# Reshaping a minibinder for the eIF3 subunit F MPN domain

Our target is the MPN domain of eukaryotic translation initiation factor 3 subunit F from Bombyx mori.

Target sequence: VKVHPVVLFQIVDAYERRNADSHRVIGTLWGTSDKGVVEVTNCFCVPHKEHADQVEAELNYAMDVYELNRRVNSSESIVGWWATGNEVTNHSSVIHEYYSRECREPVHVTLDTSLAGGRMGLRAYVCVPLG

Starting binder: VWRVLDIRFVFIRSEMPRMKRAARRILEAVAADADSEEEEERAKETLRAILESLIEIISDDVPEENLEEFREEHEEALPEAVAKGRKARARRAN

Computed backbone of the complex, before any changes:
């Protein structure tokens, strides 16, 4: 996956401006997918809560905002989603499946914003079938 | 099952203003959250760690000249962000 550095800075900005009662920040990745190459050019934050049904409702809102933005910025689309932290959980799989409705092979990016050891960690994933 | 992907950065010089704006917003957010001189000093350490980590992550794909440009932006913006945080803290205390 190719990522514009500005996206990384925007993820950190969103994390530092998070609500005090949020454990992590989640958002949408924008960009292009051409000839199997995903290029992430922008991102935005998606409000969420940790309850399963509430998370789904906020994802629906994010998709509605995406469709409006797509009509304004027609050259880009959803290519995946991002979250702060370094874990991929069952909750992450639910969110990933939701994004699969709008993006056939969404990319998931994690940014560990803890400064344990003085460093942040960046990873990217796709979800593939077992077998 | 989750499969790890390789990440490469695509640096576009015309995006430097957006990157600098985001960097300044990060400085302001961290500095504004400090409620004491002790927290202010920790905020400075946090900002240095954030800057160095961001630079390290992208360093193989961004020209050194542009990395230095970010370091200079941080050095110039940090006193302003700290000053804004002191004013915000004073207003919260009142």
């Amino acid at each position: 996956v190719k990522v514009h550095p500005v996206v990384l800075f925007q993820i950190v900005d969103a994390y530092e401006r998070r609500n005090a009662d949020s454990h992590r920040v989640i958002g949408t990745l924008w960009g292009t997918s051409d000839k199997g190459v995903v290029e992430v050019t922008n991102c935005f934050c998606v409000p969420h809560k940790e309850h399963a049904d509430q998370v789904e409702a906020e994802l629906n809102y994010a998709m509605d905002v995406y469709e409006l933005n797509r009509r304004v910025n027609s050259s880009e689309s959803i290519v995946g989603w991002w979250a702060t932290g370094n874990e991929v959980t069952n909750h992450s799989s639910v969110i990933h499946e939701y994004y699969s409705r709008e993006c056939r092979e969404p990319v998931h990016v994690t940014l560990d914003t803890s400064l344990a050891g003085g460093r942040m960690g960046l990873r990217a994933y796709v979800c593939v079938p077992l077998g | 099952v989750w499969r790890v992907l390789d990440i490469r950065f695509v640096f576009i010089r015309s995006e430097m203003p957006r990157m600098k704006r985001a960097a300044r917003r990060i400085l302001e957010a961290v500095a504004a959250d400090a409620d004491s001189e002790e927290e202010e000093e920790r905020a400075k350490e946090t900002l240095r760690a954030i800057l160095e980590s961001l630079i390290e992550i992208i360093s193989d794909d961004v020209p050194e000249e542009n990395l230095e440009e970010f370091r200079e932006e941080h050095e110039e913006a940090l006193p302003e962000a700290v000053a804004k945080g002191r004013k915000a803290r004073a207003r919260r205390a009142n």

Every structure and binding effect here comes from computation rather than measurement.

## Mutant 1

We begin with I7→F/R25→W, which comes out slightly behind the starting binder in the prediction. On the binder's second strand, isoleucine nestles among target V1, V3, L122, R123 and A124, while phenylalanine reaches only V1 and L122. On its first helix, tryptophan gives up a salt bridge to target D13. Either loss could matter, and the start remains our working design.

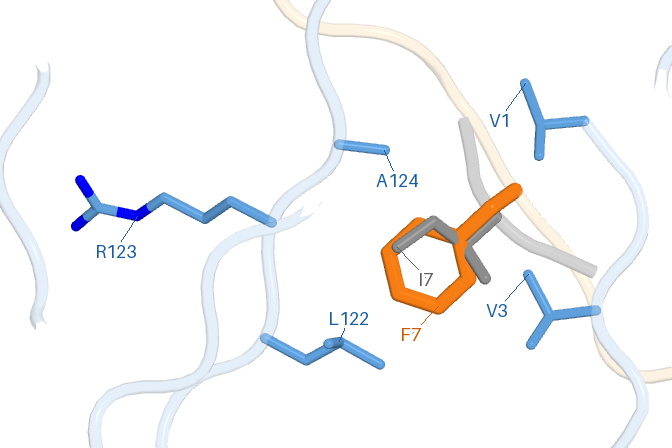
I7→F, with the old side chain gray, the new one orange, and target V1, V3, L122, R123 and A124 blue. These views use one predicted model apiece and draw its polar contacts as dashes; a bond that most other predictions lack is treated as absent in the text.

## Mutant 2

With R3→L/R18→T/L54→R, the modelled interface deteriorates sharply, and we discard all three. The binder can no longer be placed reliably, so we can reason only from the old contacts. Binder R18 hydrogen-bonds to target Q10 and N42, and binder L54 lies against target L8, F9 and M120. A charge in that greasy patch is a plausible culprit, though it is not tested alone.

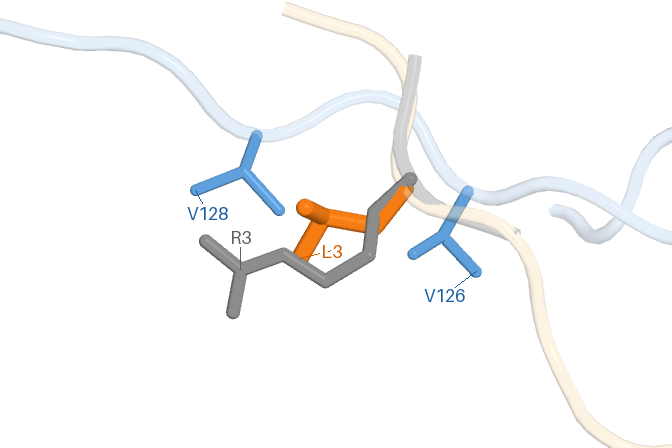
R3→L beside target V126 and V128.

## Mutant 3

R3→Y/A49→H scores about level with the working design, which we keep. Tyrosine preserves the first strand's backbone hydrogen bond to target V126, a bond that needs no particular side chain. It also touches target V128, but binder V1 stops packing there. Histidine, like alanine, meets target L115.

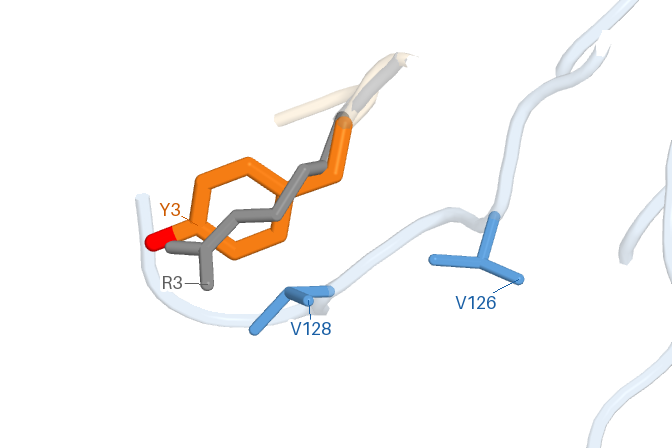
R3→Y with target V126 and V128.

## Mutant 4

Next, E15→Q/V30→G/I57→L leaves predicted binding much as it is, so nothing carries forward. Glutamine keeps the hydrogen bond to target H4, which suggests that this bond needs no charge. Glycine all but loses target E16, and leucine only grazes target L8, without an evident net cost.

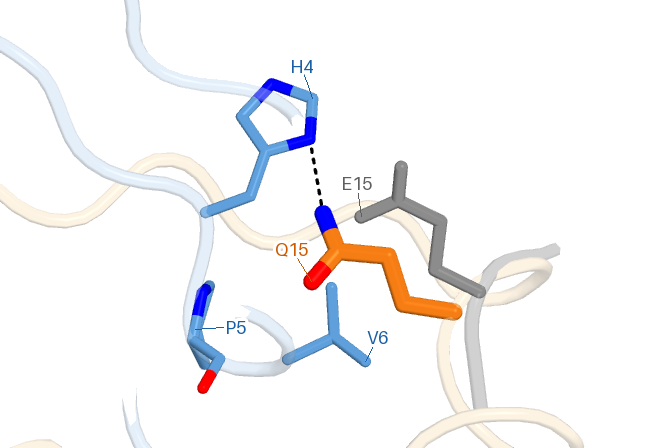
E15→Q near target H4, P5 and V6.

## Mutant 5

What about V10→L/I50→L? The prediction hardly moves, and the working design stands. Position 10 holds its backbone bond to target V3 while trading contact with target K2 for E39. Leucine 50 settles against target L115 and M120, but small losses elsewhere may offset that.

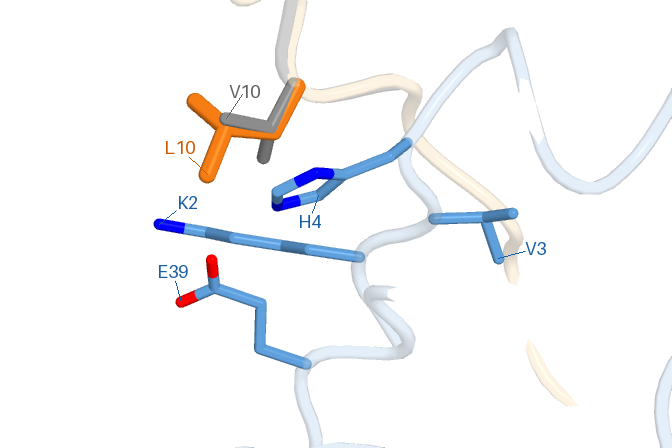
V10→L among target K2, V3, H4 and E39.

## Mutant 6

L5→W/R18→Q/M19→L is expected to leave affinity about the same, and we set it aside. In the loop between the binder's strands, tryptophan keeps the backbone bond to target A124 but, for all its bulk, loses target V107 and Y125. Glutamine drops the hydrogen bonds to target Q10 and N42, while leucine covers the same patch as methionine. The contacts don't explain why these losses are tolerated.

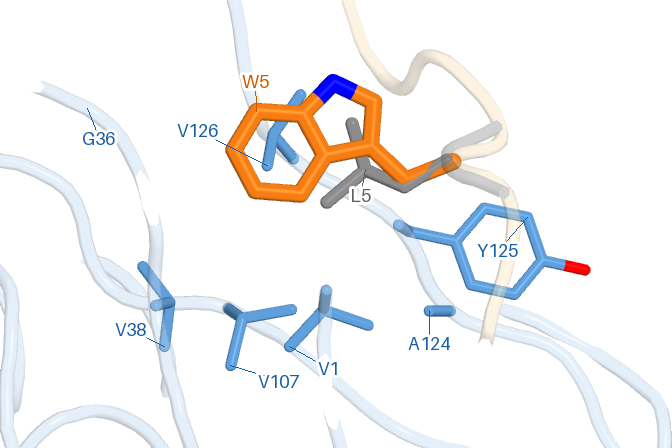
L5→W with target V1, V107, A124, Y125 and V126.

## Mutant 7

R8→V/S53→V/F70→L roughly ties in the prediction and is not kept. Position 8 pairs with target V1 and V3 through its backbone, which valine can also do. Valine 53 exchanges serine's hydrogen bond to the target M120 backbone for contact with target L115. On the third helix, leucine 70 only brushes target F9.

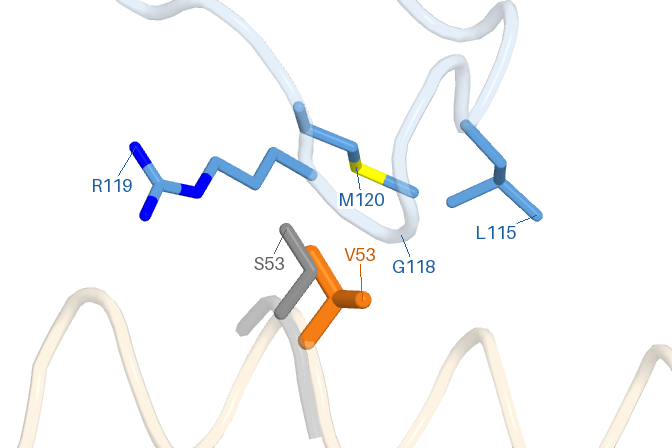
S53→V beside target L115, G118, R119 and M120.

## Mutant 8

With A23→L/F70→V, the modelled interface improves, and this becomes our working design. Both positions touch target F9 before and after, but the first helix now supplies more bulk and the third less. That may fit the aromatic ring better, although we can't credit either mutation alone. Elsewhere, binder F11 reaches target P5, and binder E28 forms a salt bridge with target R17.

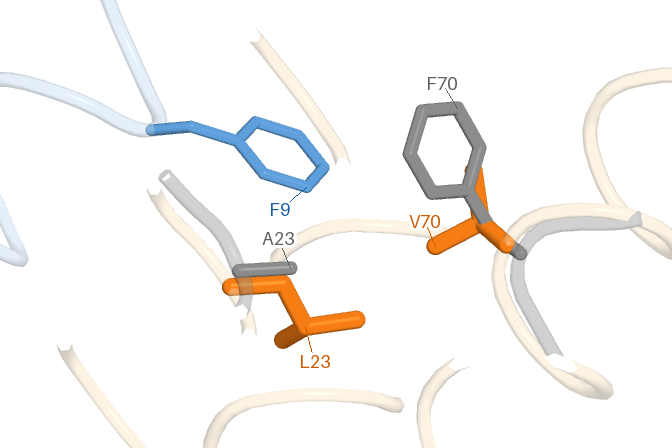
A23→L/F70→V around target F9.

## Mutant 9

Now two charge reversals, D6→R/R18→E, which together make little predicted difference and are left behind. Position 6 bonds to target V1 through its backbone with either charge. Glutamate 18 still rests on target V6 and hydrogen-bonds to target Q10 instead of N42, so this polar edge seems adaptable.

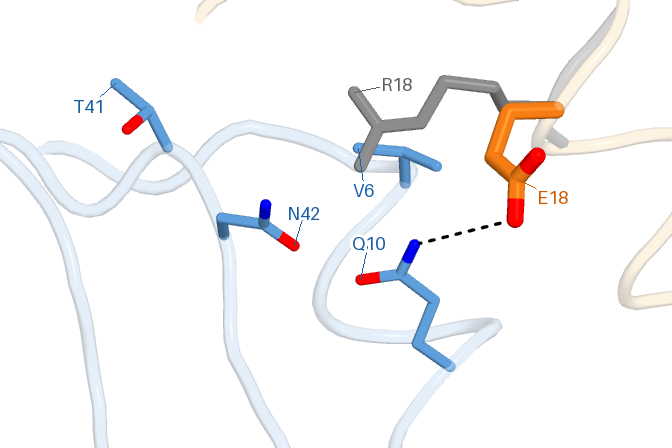
R18→E near target V6, Q10, T41 and N42.

## Mutant 10

R3→M/R25→K is predicted to impair binding slightly, so we keep neither. Methionine reproduces the contacts of arginine 3. Lysine retains the positive charge at 25 but loses the salt bridge to target D13, perhaps because it lacks arginine's reach and broad hydrogen-bonding tip. The bridge from binder E28 to target R17 goes too.

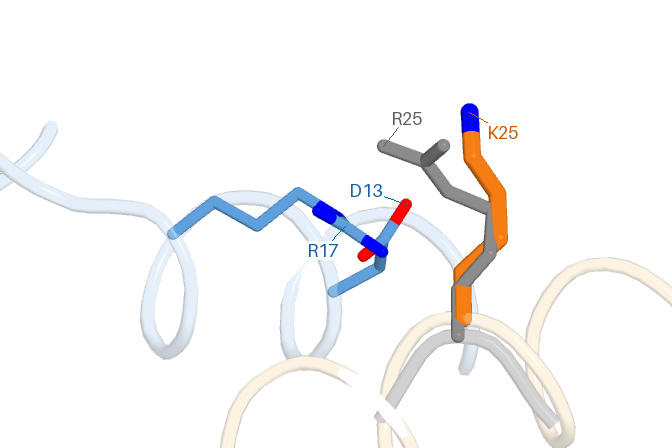
R25→K with target D13 and R17.

## Mutant 11

R3→M/D6→L/A29→W scores below the working design and is dropped. Positions 3 and 6 keep their backbone bonds, and tryptophan even adds a hydrogen bond to the backbone of target E16. But target R17 loses its hydrogen bond with binder R25 and its salt bridge with binder E28. One reading is that the large ring disturbs a polar cluster where alanine fits easily.

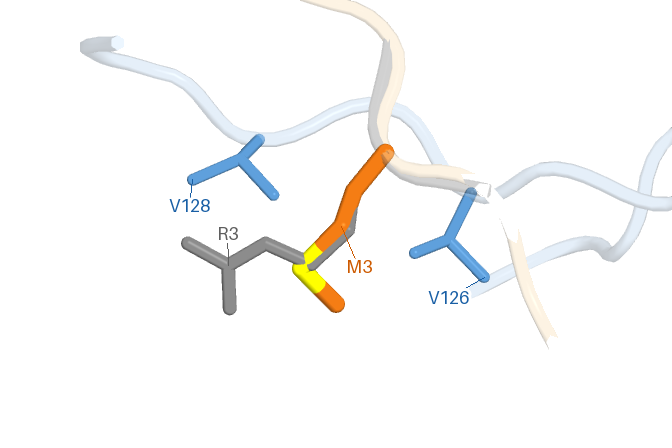
R3→M alongside target V126 and V128.

## Mutant 12

For E15→T/R25→N, predicted binding holds steady, and the working design stays. Threonine leaves target H4 and leans on target V6. Asparagine replaces the salt bridge to target D13 with a hydrogen bond. Recall that tryptophan and lysine make neither, so a direct polar bond here may matter more than charge.

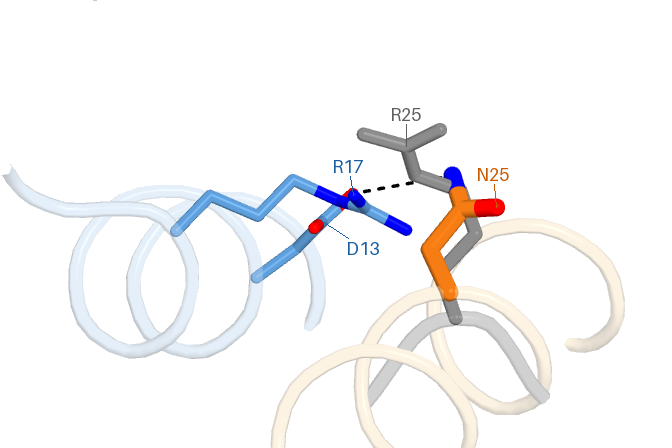
R25→N beside target D13 and R17.

## Mutant 13

V1→N/L54→I comes out ahead in the prediction, and we carry both forward. At the binder's tip, asparagine keeps the backbone bond to target V128 and contact with target L130, but no longer packs against V128. On the second helix, isoleucine meets target L8, F9 and M120, just as leucine does. A polar tip or different branching might help, but the contacts don't account for the gain.

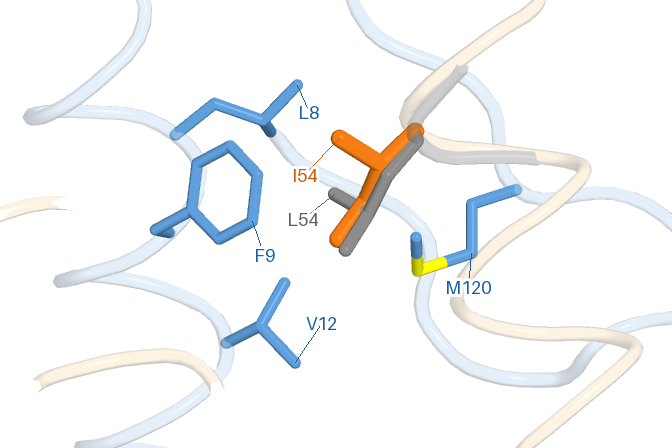
L54→I among target L8, F9, V12 and M120.

## Mutant 14

With R18→L/D33→K/I57→L, the modelled interface is about as good as before, and we adopt none of them. Aspartate 33 has no stable partner, whereas lysine makes a salt bridge to target E16 and a hydrogen bond to its backbone, albeit near the positive target R18. Leucine 18 loses the bond to target N42, possibly cancelling a gain. Position 57 keeps target L8 and L122.

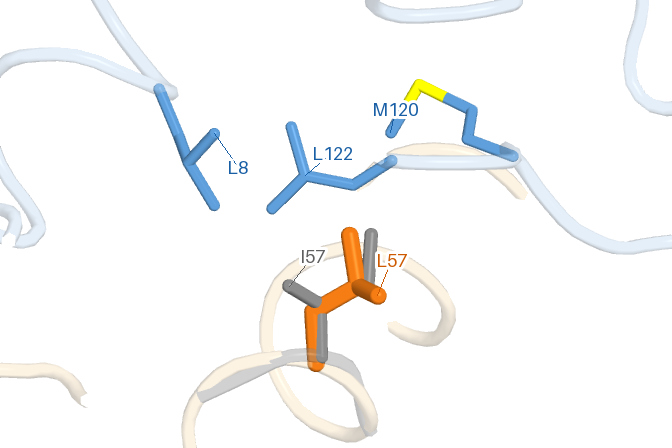
I57→L with target L8, M120 and L122.

## Mutant 15

A22→L/D33→K/A49→L is expected to enhance affinity slightly, and all three enter the working design. Where alanine 22 touches only target F9, leucine also reaches target Q10 and D13. Lysine again pairs with target E16, and leucine 49 rests against the target loop at L115 and G118. Longer side chains plausibly fill spare room, but we can't separate their contributions.

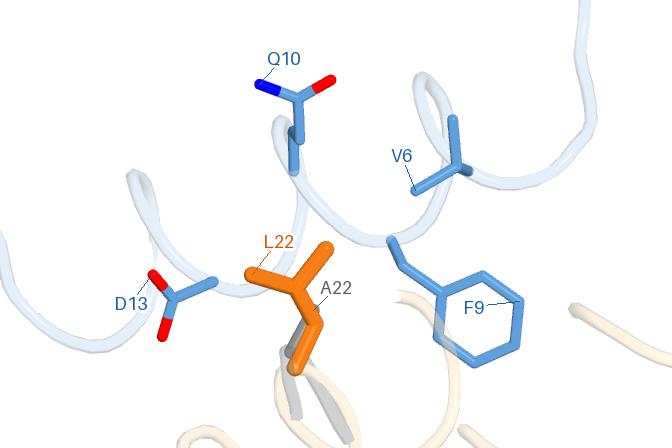
A22→L near target V6, F9, Q10 and D13.

## Mutant 16

L49→N/I50→M brings no clear predicted change, so we move on without it. Asparagine largely lets go of target L115 and G118, while methionine gains a hold on target V12. These neighbors on the second helix may simply trade one patch of contact for another.

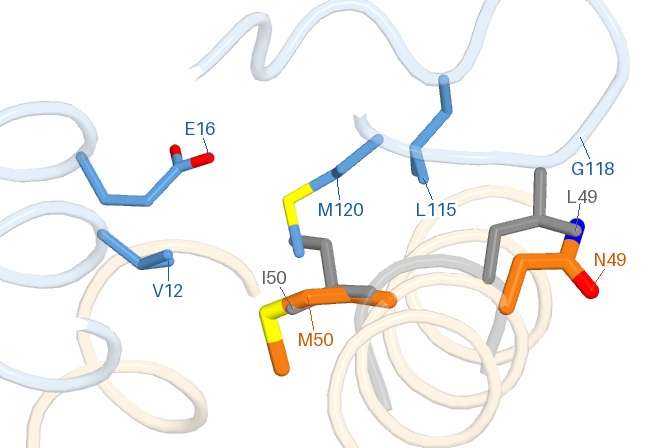
L49→N/I50→M with target V12, E16, L115, G118 and M120.

## Mutant 17

E15→M/I26→L scores on a par with the working design and does not replace it. Methionine still lies against target H4 without glutamate's hydrogen bond, hinting that the bond is dispensable. Leucine keeps the hydrophobic contact with target V12 and shifts from target D13 to E16.

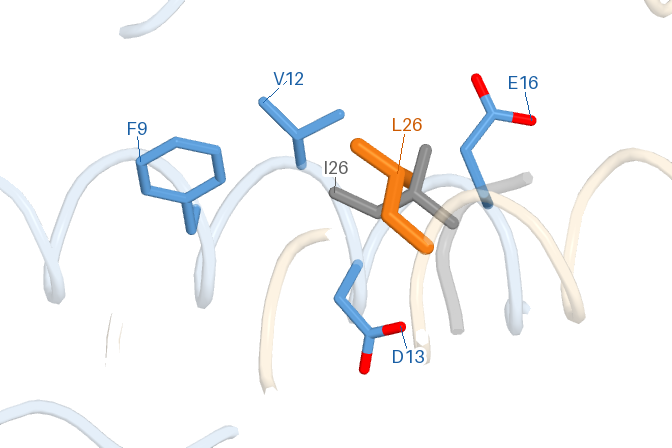
I26→L beside target F9, V12, D13 and E16.

## Mutant 18

Three side chains shrink in E15→S/L22→V/S53→A, and expected affinity stays about level, so our design is unaltered. Serine 15 makes no lasting contact, but valine still spans target F9, Q10 and D13. Alanine cannot hydrogen-bond to the target M120 backbone as serine 53 does, yet it sits against target R119 and M120, which may be enough.

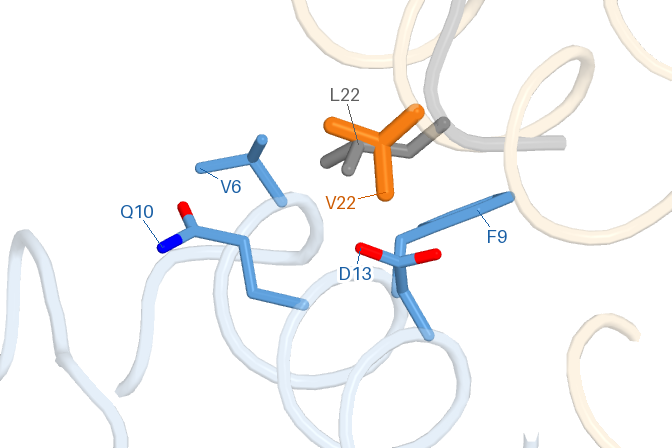
L22→V among target V6, F9, Q10 and D13.

## Mutant 19

V4→P/E15→Q is essentially neutral in the prediction and is not taken up. Proline often disrupts strands, but position 4 makes no backbone bond to the target, and its contact with target Y125 survives. This time glutamine rests on target V6 instead of bonding to target H4, and binder R18 loses its bond to target Q10.

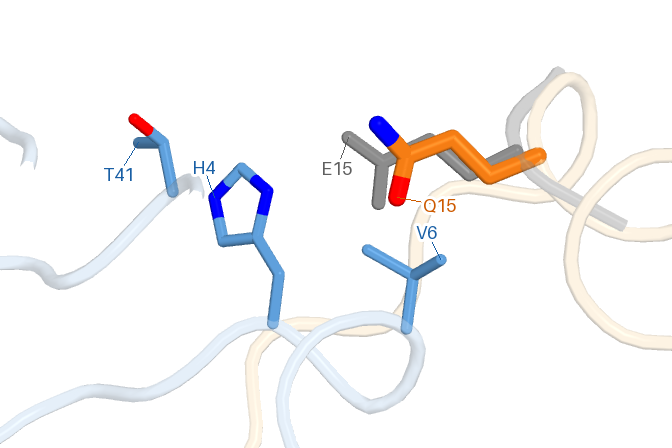
E15→Q near target H4, V6 and T41.

## What this target wants

Our best design is mutant 15, which carries V1→N/A22→L/A23→L/D33→K/A49→L/L54→I/F70→V. It comes out far ahead of the start in the prediction, with a confidently modelled interface.

Final binder: NWRVLDIRFVFIRSEMPRMKRLLRRILEAVAAKADSEEEEERAKETLRLILESIIEIISDDVPEENLEEVREEHEEALPEAVAKGRKARARRAN

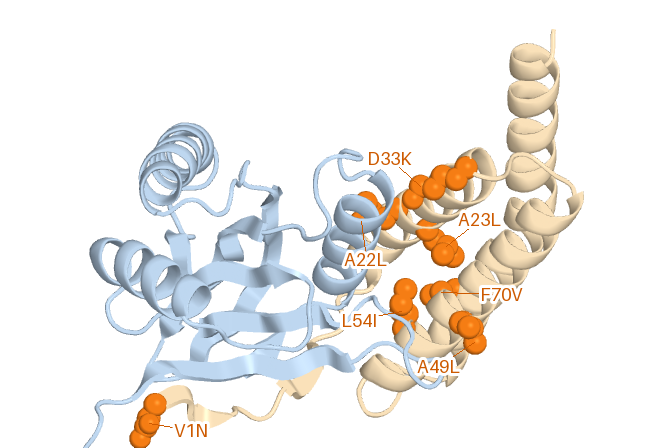
The final complex, with the target pale blue, the binder pale orange and side chains that differ from the start as orange spheres.

So what do the predictions favor? First, two binder strands pair through their backbones with the target, one with V126 and V128, the other with V1 and V3. Binder W2, L5, I7 and F9 supply broad hydrophobic contact, though W2 and F9 are never varied. Binder positions 6 and 8 accept quite different side chains.

Second, the predictions favor aliphatic side chains around target F9: leucines at binder 22 and 23, isoleucine at 54 and valine at 70. Binder L49 extends this surface to target L115. Third, they favor a polar bond from binder 25 to target D13, through arginine or asparagine, and accommodate binder K33 opposite target E16. Binder 15 and 18 appear permissive.

Finally, with the caution that these mutations all come in groups, the predictions argue against large aromatics at binder 7, 25 and 29, against losing the bond to target D13, and above all against a charge at binder 54, in the hydrophobic patch.